Student: How does a nanobody grip a site where oily side chains lie among charged ones, beside a loop with exposed backbone? The target is a cytosolic protein from Bacillaceae, possibly just one domain of it.

Target sequence: MKTMYDVQQLLKRFGTFIYTGNRLADLDLMESELKEIKNMNMLQANDYTQALLLVRKEKRRLKQMEERNNDISNGD

Starting nanobody, numbered sequentially rather than by an antibody scheme: QVQLQESGGGLVQAGGSLRLSCTYSGQTSSIVLTGWFRQAPGKERETVATIFFDDGVTQYADAVKGRFTISRDNAKDTVYLEMNSLKPEDTAVYYCASRERGYGRYAKFNWGQGTQVTVSS

Tutor: Every structure and binding outcome here is a computed prediction, not a measurement. At the start, the binder's CDR3 follows the target's Gly15 to Phe17 loop, and its Arg99 pairs with target Glu33. In CDR2, Asp54 and Asp55 form salt bridges to target Arg13. Each candidate is compared with the template, the best design so far.

Student: What does E100H/F109W do in CDR3?

Tutor: It is predicted to be advantageous and becomes the template. His100 only grazes target Gly15, as the glutamate did. Trp109 covers target Met40 and Met42 like the phenylalanine, but with a broader ring, and binder Arg99 gains a salt bridge to target Glu36. Either mutation could be responsible.

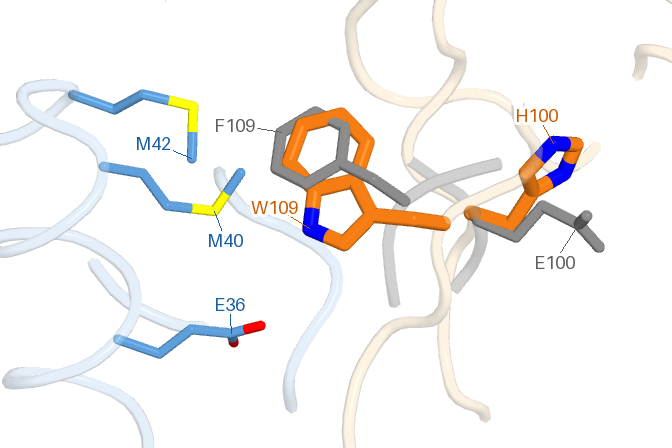
E100H/F109W near target Glu36, Met40 and Met42, with old side chains gray, new ones orange and target residues blue. These views use one predicted model apiece and draw its polar contacts as dashes; some don't hold up in repeat predictions, and the text doesn't count them.

Student: And Y106Q, in the same loop?

Tutor: The modelled interface improves, so Gln106 is carried forward. The tyrosine lay against target Leu29 and Glu33, whereas glutamine touches only Glu33. A smaller polar group may sit more comfortably beside that acid.

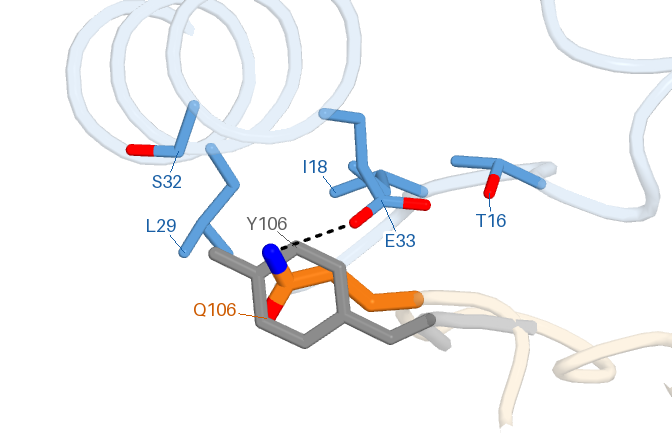
Y106Q with target Leu29, Ser32 and Glu33.

Student: What about G104D, also in CDR3?

Tutor: It is expected to reduce affinity. Gly104 made backbone hydrogen bonds with target Phe17 and Tyr19. Aspartate still bonds to both and touches target Thr20, but binder Ala107 loses its bond to target Thr16. Perhaps the loop shifts to accommodate the side chain.

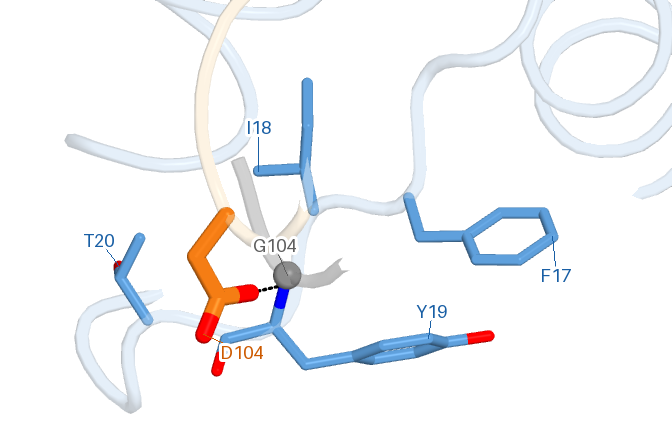
G104D with target Phe17, Ile18, Tyr19 and Thr20.

Student: How does A107P fare, further along CDR3?

Tutor: It is predicted to be harmful. Alanine rested on target Gly15 and made a backbone hydrogen bond to Thr16. Proline touches both, plus target Glu33, but the bond disappears, plausibly because proline has no backbone NH to donate.

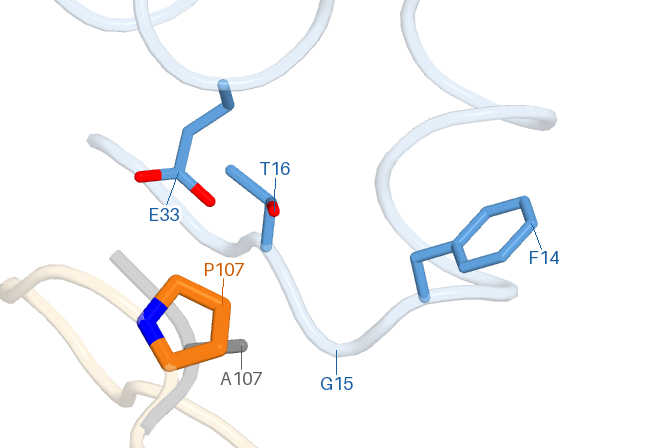
A107P with target Gly15, Thr16 and Glu33.

Student: What about Q59F/G104V, in CDR2 and CDR3?

Tutor: The modelled interface deteriorates. Phe59 lies against target Asn41 and Met42, where glutamine only brushed Met42. Val104 reaches target Thr16, Ile18, Leu29 and Glu33 but loses glycine's bond to Tyr19, and binder Ala107 lets go of the target loop. The added hydrophobic contact may come at the expense of backbone pairing.

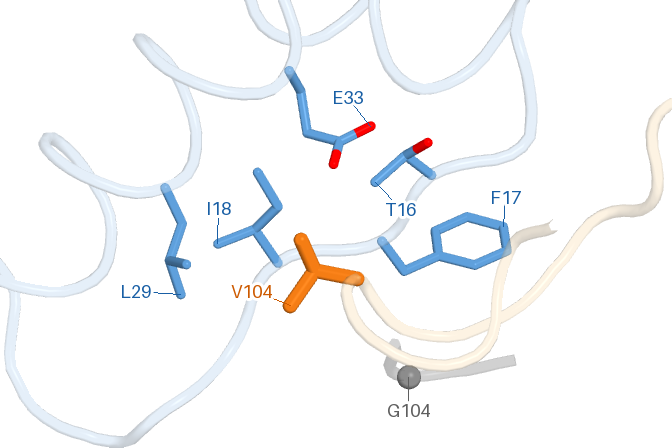
G104V with target Thr16, Phe17, Ile18, Leu29 and Glu33, the old binder overlaid on the new pose.

Student: And V32F/R99K, in CDR1 and CDR3?

Tutor: This pair is predicted to be severely damaging. Phe32 keeps valine's contacts with target Phe14 and Gly15. Lys99 keeps arginine's bond to the target Phe14 backbone and its bridges to Glu33 and Glu36. The contacts offer no explanation, though the ring could crowd the site, or lysine could bond with poorer geometry.

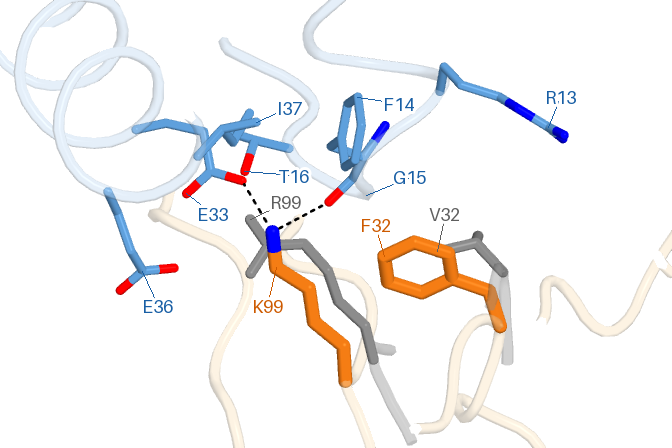
V32F/R99K with target Phe14, Gly15, Glu33 and Glu36.

Student: What happens with G104D/Q106P?

Tutor: Together they are expected to enhance affinity, and they join the template. Asp104 bonds to the backbone of target Phe17 and Tyr19, despite lying near the like-charged target Asp26. Pro106 trades glutamine's contact with target Glu33 for Leu29. Binder Arg101, Gly102 and Tyr103 all gain contact with target Phe17. Since G104D alone was unfavorable, proline may be shaping the loop to accept it, or may simply outweigh its cost.

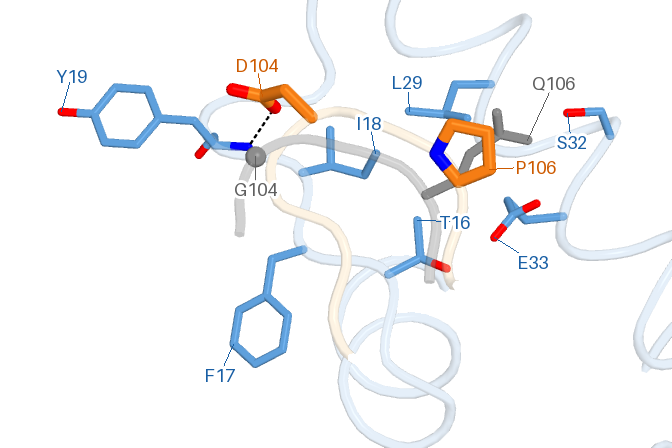
G104D/Q106P with target Phe17, Tyr19, Leu29 and Glu33.

Student: What about F52Y/Y103N, in CDR2 and CDR3?

Tutor: The modelled interface deteriorates sharply. Tyr52 stays against target Arg13 and Phe14, but Asn103 hardly reaches target Phe17, which the tyrosine covered. Hydrogen bonds from binder Gly102 to target Phe17 and binder Asp104 to target Tyr19 also vanish. The lost ring may matter, but this pair cannot separate the two mutations.

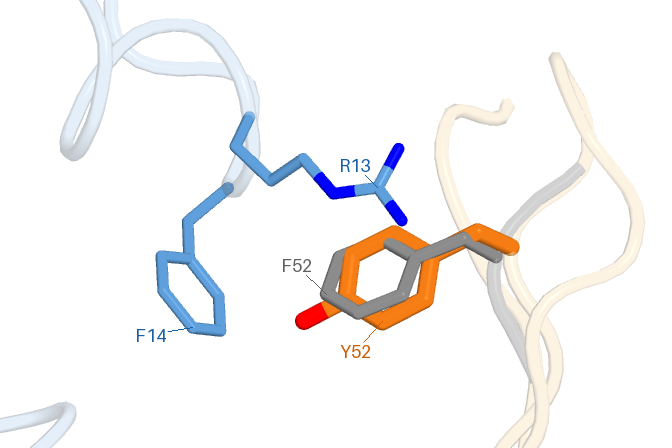
F52Y with target Arg13 and Phe14.

Student: And H100N?

Tutor: A large loss of affinity is predicted. Both side chains merely skim target Gly15, so direct contacts do not account for it. Histidine might support the shape of CDR3.

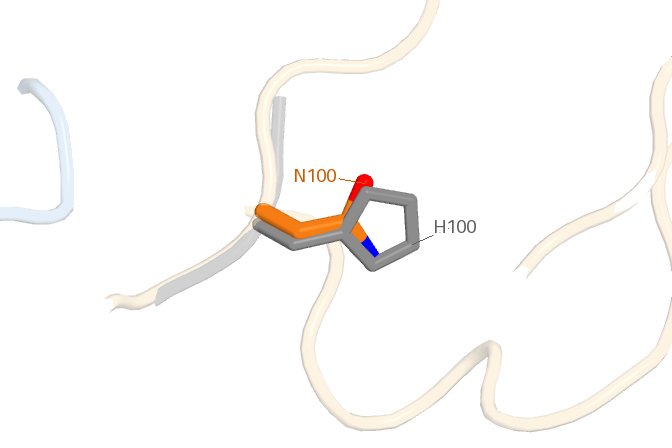
H100N, with no target residue close enough to be drawn.

Student: How does G102S/W109F fare in CDR3?

Tutor: It is predicted to be damaging. Ser102 keeps glycine's backbone bonds to target Gly15 and Phe17, and Phe109 still meets target Met40 and Met42. However, binder Arg99 loses the bridge to target Glu36 that appeared when tryptophan came in. The larger ring may help organize that corner, though serine could share the blame.

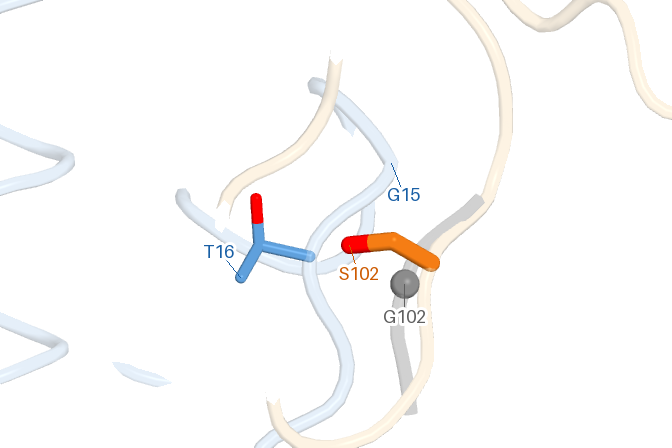
G102S with target Gly15 and Thr16.

Student: What about D104G/W109L?

Tutor: It is expected to reduce affinity greatly. Gly104 keeps the backbone bond to target Phe17 but loses aspartate's bond to Tyr19. Leu109 reaches target Met40 without Met42. Binder Arg101 and Tyr103 also leave target Phe17, and framework Trp111 leaves Met40, suggesting that both ends of the grip loosen.

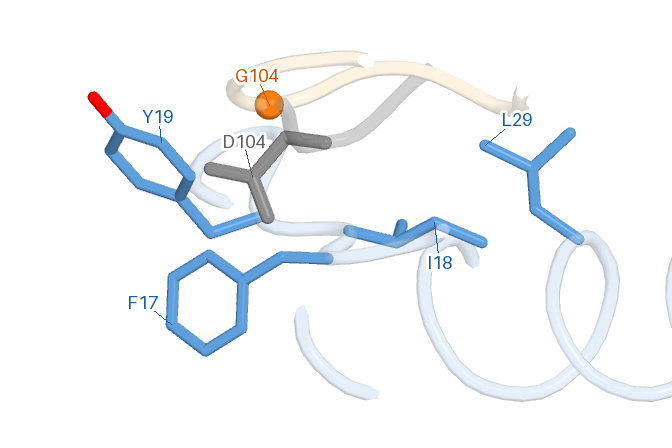
D104G with target Phe17, Ile18, Tyr19 and Leu29.

Student: And R101Y/P106H, both in CDR3?

Tutor: The pair is predicted to be very harmful. Tyr101 adds target Gly15 to arginine's contact with Phe17. His106 keeps proline's contact with target Leu29 and adds a hydrogen bond to Glu33. These gains do not explain the result, but losing proline's rigidity or arginine's charge might.

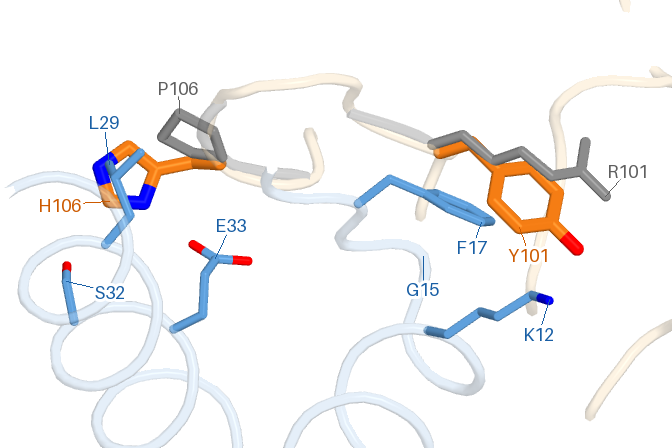
R101Y/P106H with target Gly15, Phe17, Leu29 and Glu33.

Student: What does F52Y do by itself?

Tutor: It is predicted to be highly damaging. The ring still meets target Arg13 and Phe14, but binder Val32 and Leu33 in CDR1 lose contact with Phe14. The added hydroxyl seems to disturb this hydrophobic cluster. F52Y could therefore account for the F52Y/Y103N result without any harm from Asn103.

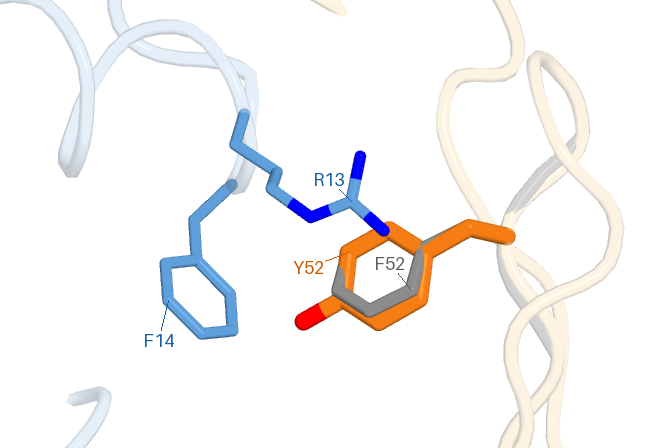
F52Y with target Arg13 and Phe14.

Student: And G102N?

Tutor: It is predicted to be tolerated, with no clear gain, so the template keeps glycine. The backbone bonds to target Gly15 and Phe17 persist, and binder Arg101 gains contact with Gly15. Backbone atoms make the bonds here, which may leave some freedom in the side chain.

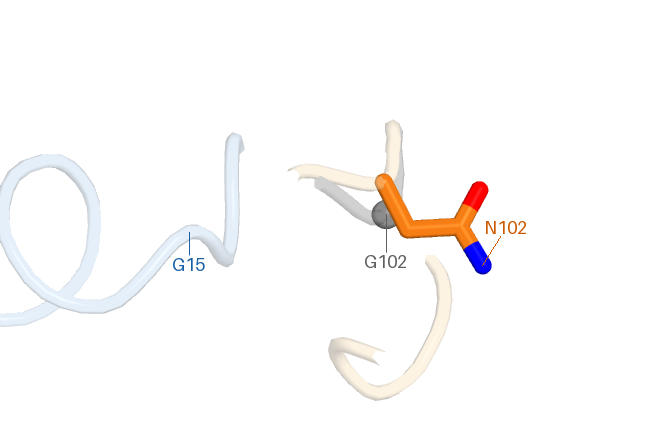
G102N with target Gly15.

Student: What about T50W/W109I, in CDR2 and CDR3?

Tutor: The modelled interface deteriorates badly. Trp50 touches target Met42, as threonine did. Ile109 keeps target Met40 but loses Met42, and binder Arg99 loses target Glu36. Like leucine, isoleucine seems unable to span both methionines, although the bulk of Trp50 may also contribute.

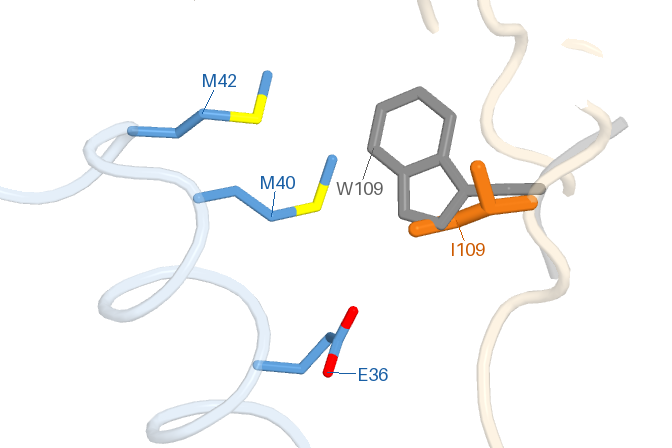
W109I with target Glu36, Met40 and Met42.

Student: How does R99S fare?

Tutor: It is expected to reduce affinity steeply, and the predicted pose is too uncertain to describe new contacts. Arginine tied the target's Phe14 backbone to its Glu33 and Glu36. Serine is short and uncharged, so it probably cannot do that job.

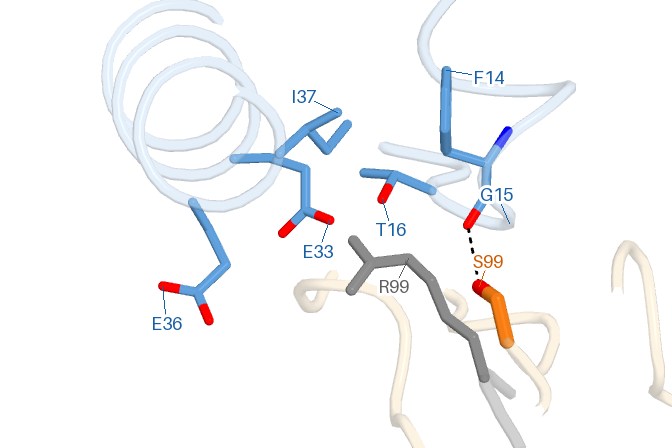
R99S with target Phe14, Glu33 and Glu36.

Student: And G102D?

Tutor: It is predicted to be harmful, although the backbone bonds to target Gly15 and Phe17 remain. The contacts give no clear cause. Since the similarly sized asparagine is tolerated, negative charge is a likelier culprit than bulk.

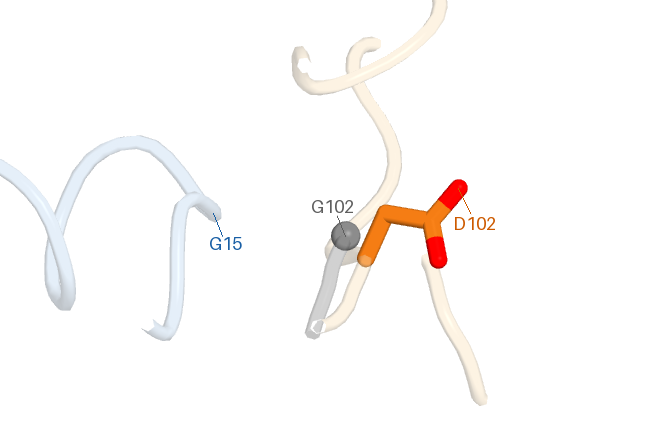
G102D with target Gly15.

Student: What about Y103F?

Tutor: Affinity is expected to fall. Either ring lies against target Phe17, so the contacts leave this unexplained. The hydroxyl may help through solvation or loop shape.

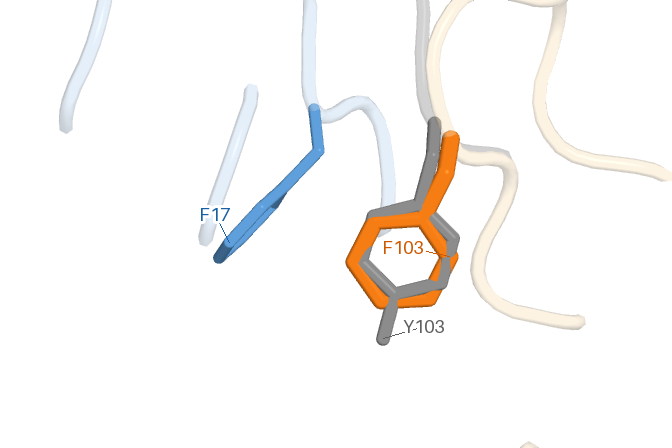
Y103F with target Phe17.

Student: And F52L?

Tutor: The modelled interface deteriorates, though less than with tyrosine. Leucine retains the contacts with target Arg13 and Phe14. A flat ring without a polar tip probably fits those partners better.

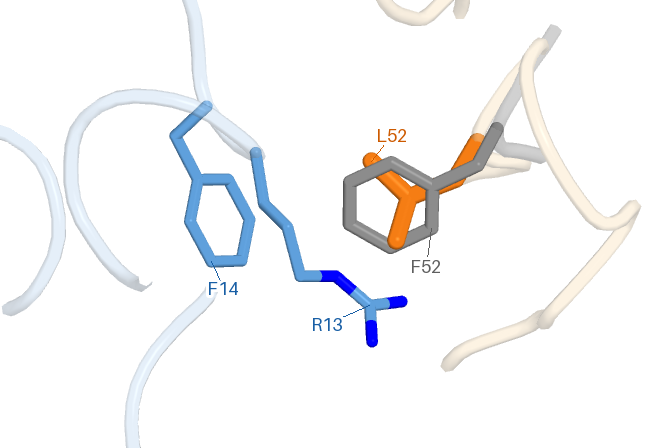
F52L with target Arg13 and Phe14.

Student: Which design comes out best overall?

Tutor: The template carrying E100H/G104D/Y106P/F109W relative to the start. It is predicted to bind far better than the starting nanobody, and its interface is modelled with confidence.

Final sequence: QVQLQESGGGLVQAGGSLRLSCTYSGQTSSIVLTGWFRQAPGKERETVATIFFDDGVTQYADAVKGRFTISRDNAKDTVYLEMNSLKPEDTAVYYCASRHRGYDRPAKWNWGQGTQVTVSS

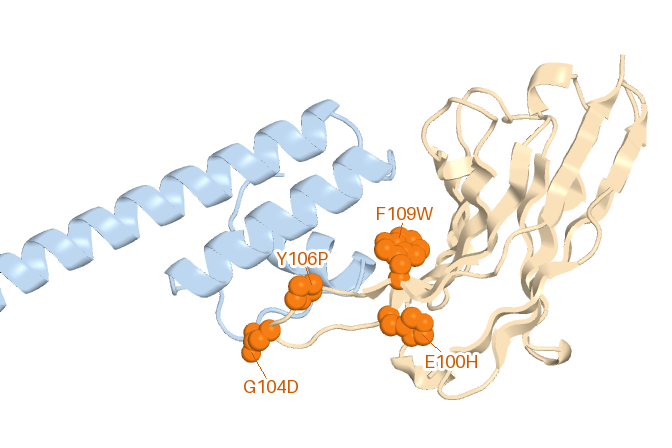
The final complex, with the target pale blue, the binder pale orange and side chains that differ from the start as orange spheres.

Student: So what does this target want from a binder?

Tutor: The predictions favor a CDR3 that pairs with the target's backbone from Gly15 to Tyr19, with glycine or asparagine at binder position 102 and Tyr103 against target Phe17. They favor Asp104 when accompanied by Pro106, which rests on target Leu29. Binder Arg99 supplies a long, positive side chain for target Glu33 and Glu36, and His100 is preferred to asparagine despite its minimal contact.

On either side, they favor aromatic rings: binder Phe52 against target Arg13 and Phe14, and binder Trp109 across target Met40 and Met42, though the evidence for tryptophan comes only from paired mutations. Binder Asp54 and Asp55 pair with target Arg13, but their importance is untested.

In the binder, the predictions argue against tyrosine or leucine at 52, serine at 99, aspartate at 102, phenylalanine at 103, proline at 107 and, less certainly, aliphatic side chains at 109. Extra contacts alone are a poor guide, since several candidates gain them and are still predicted to bind more weakly.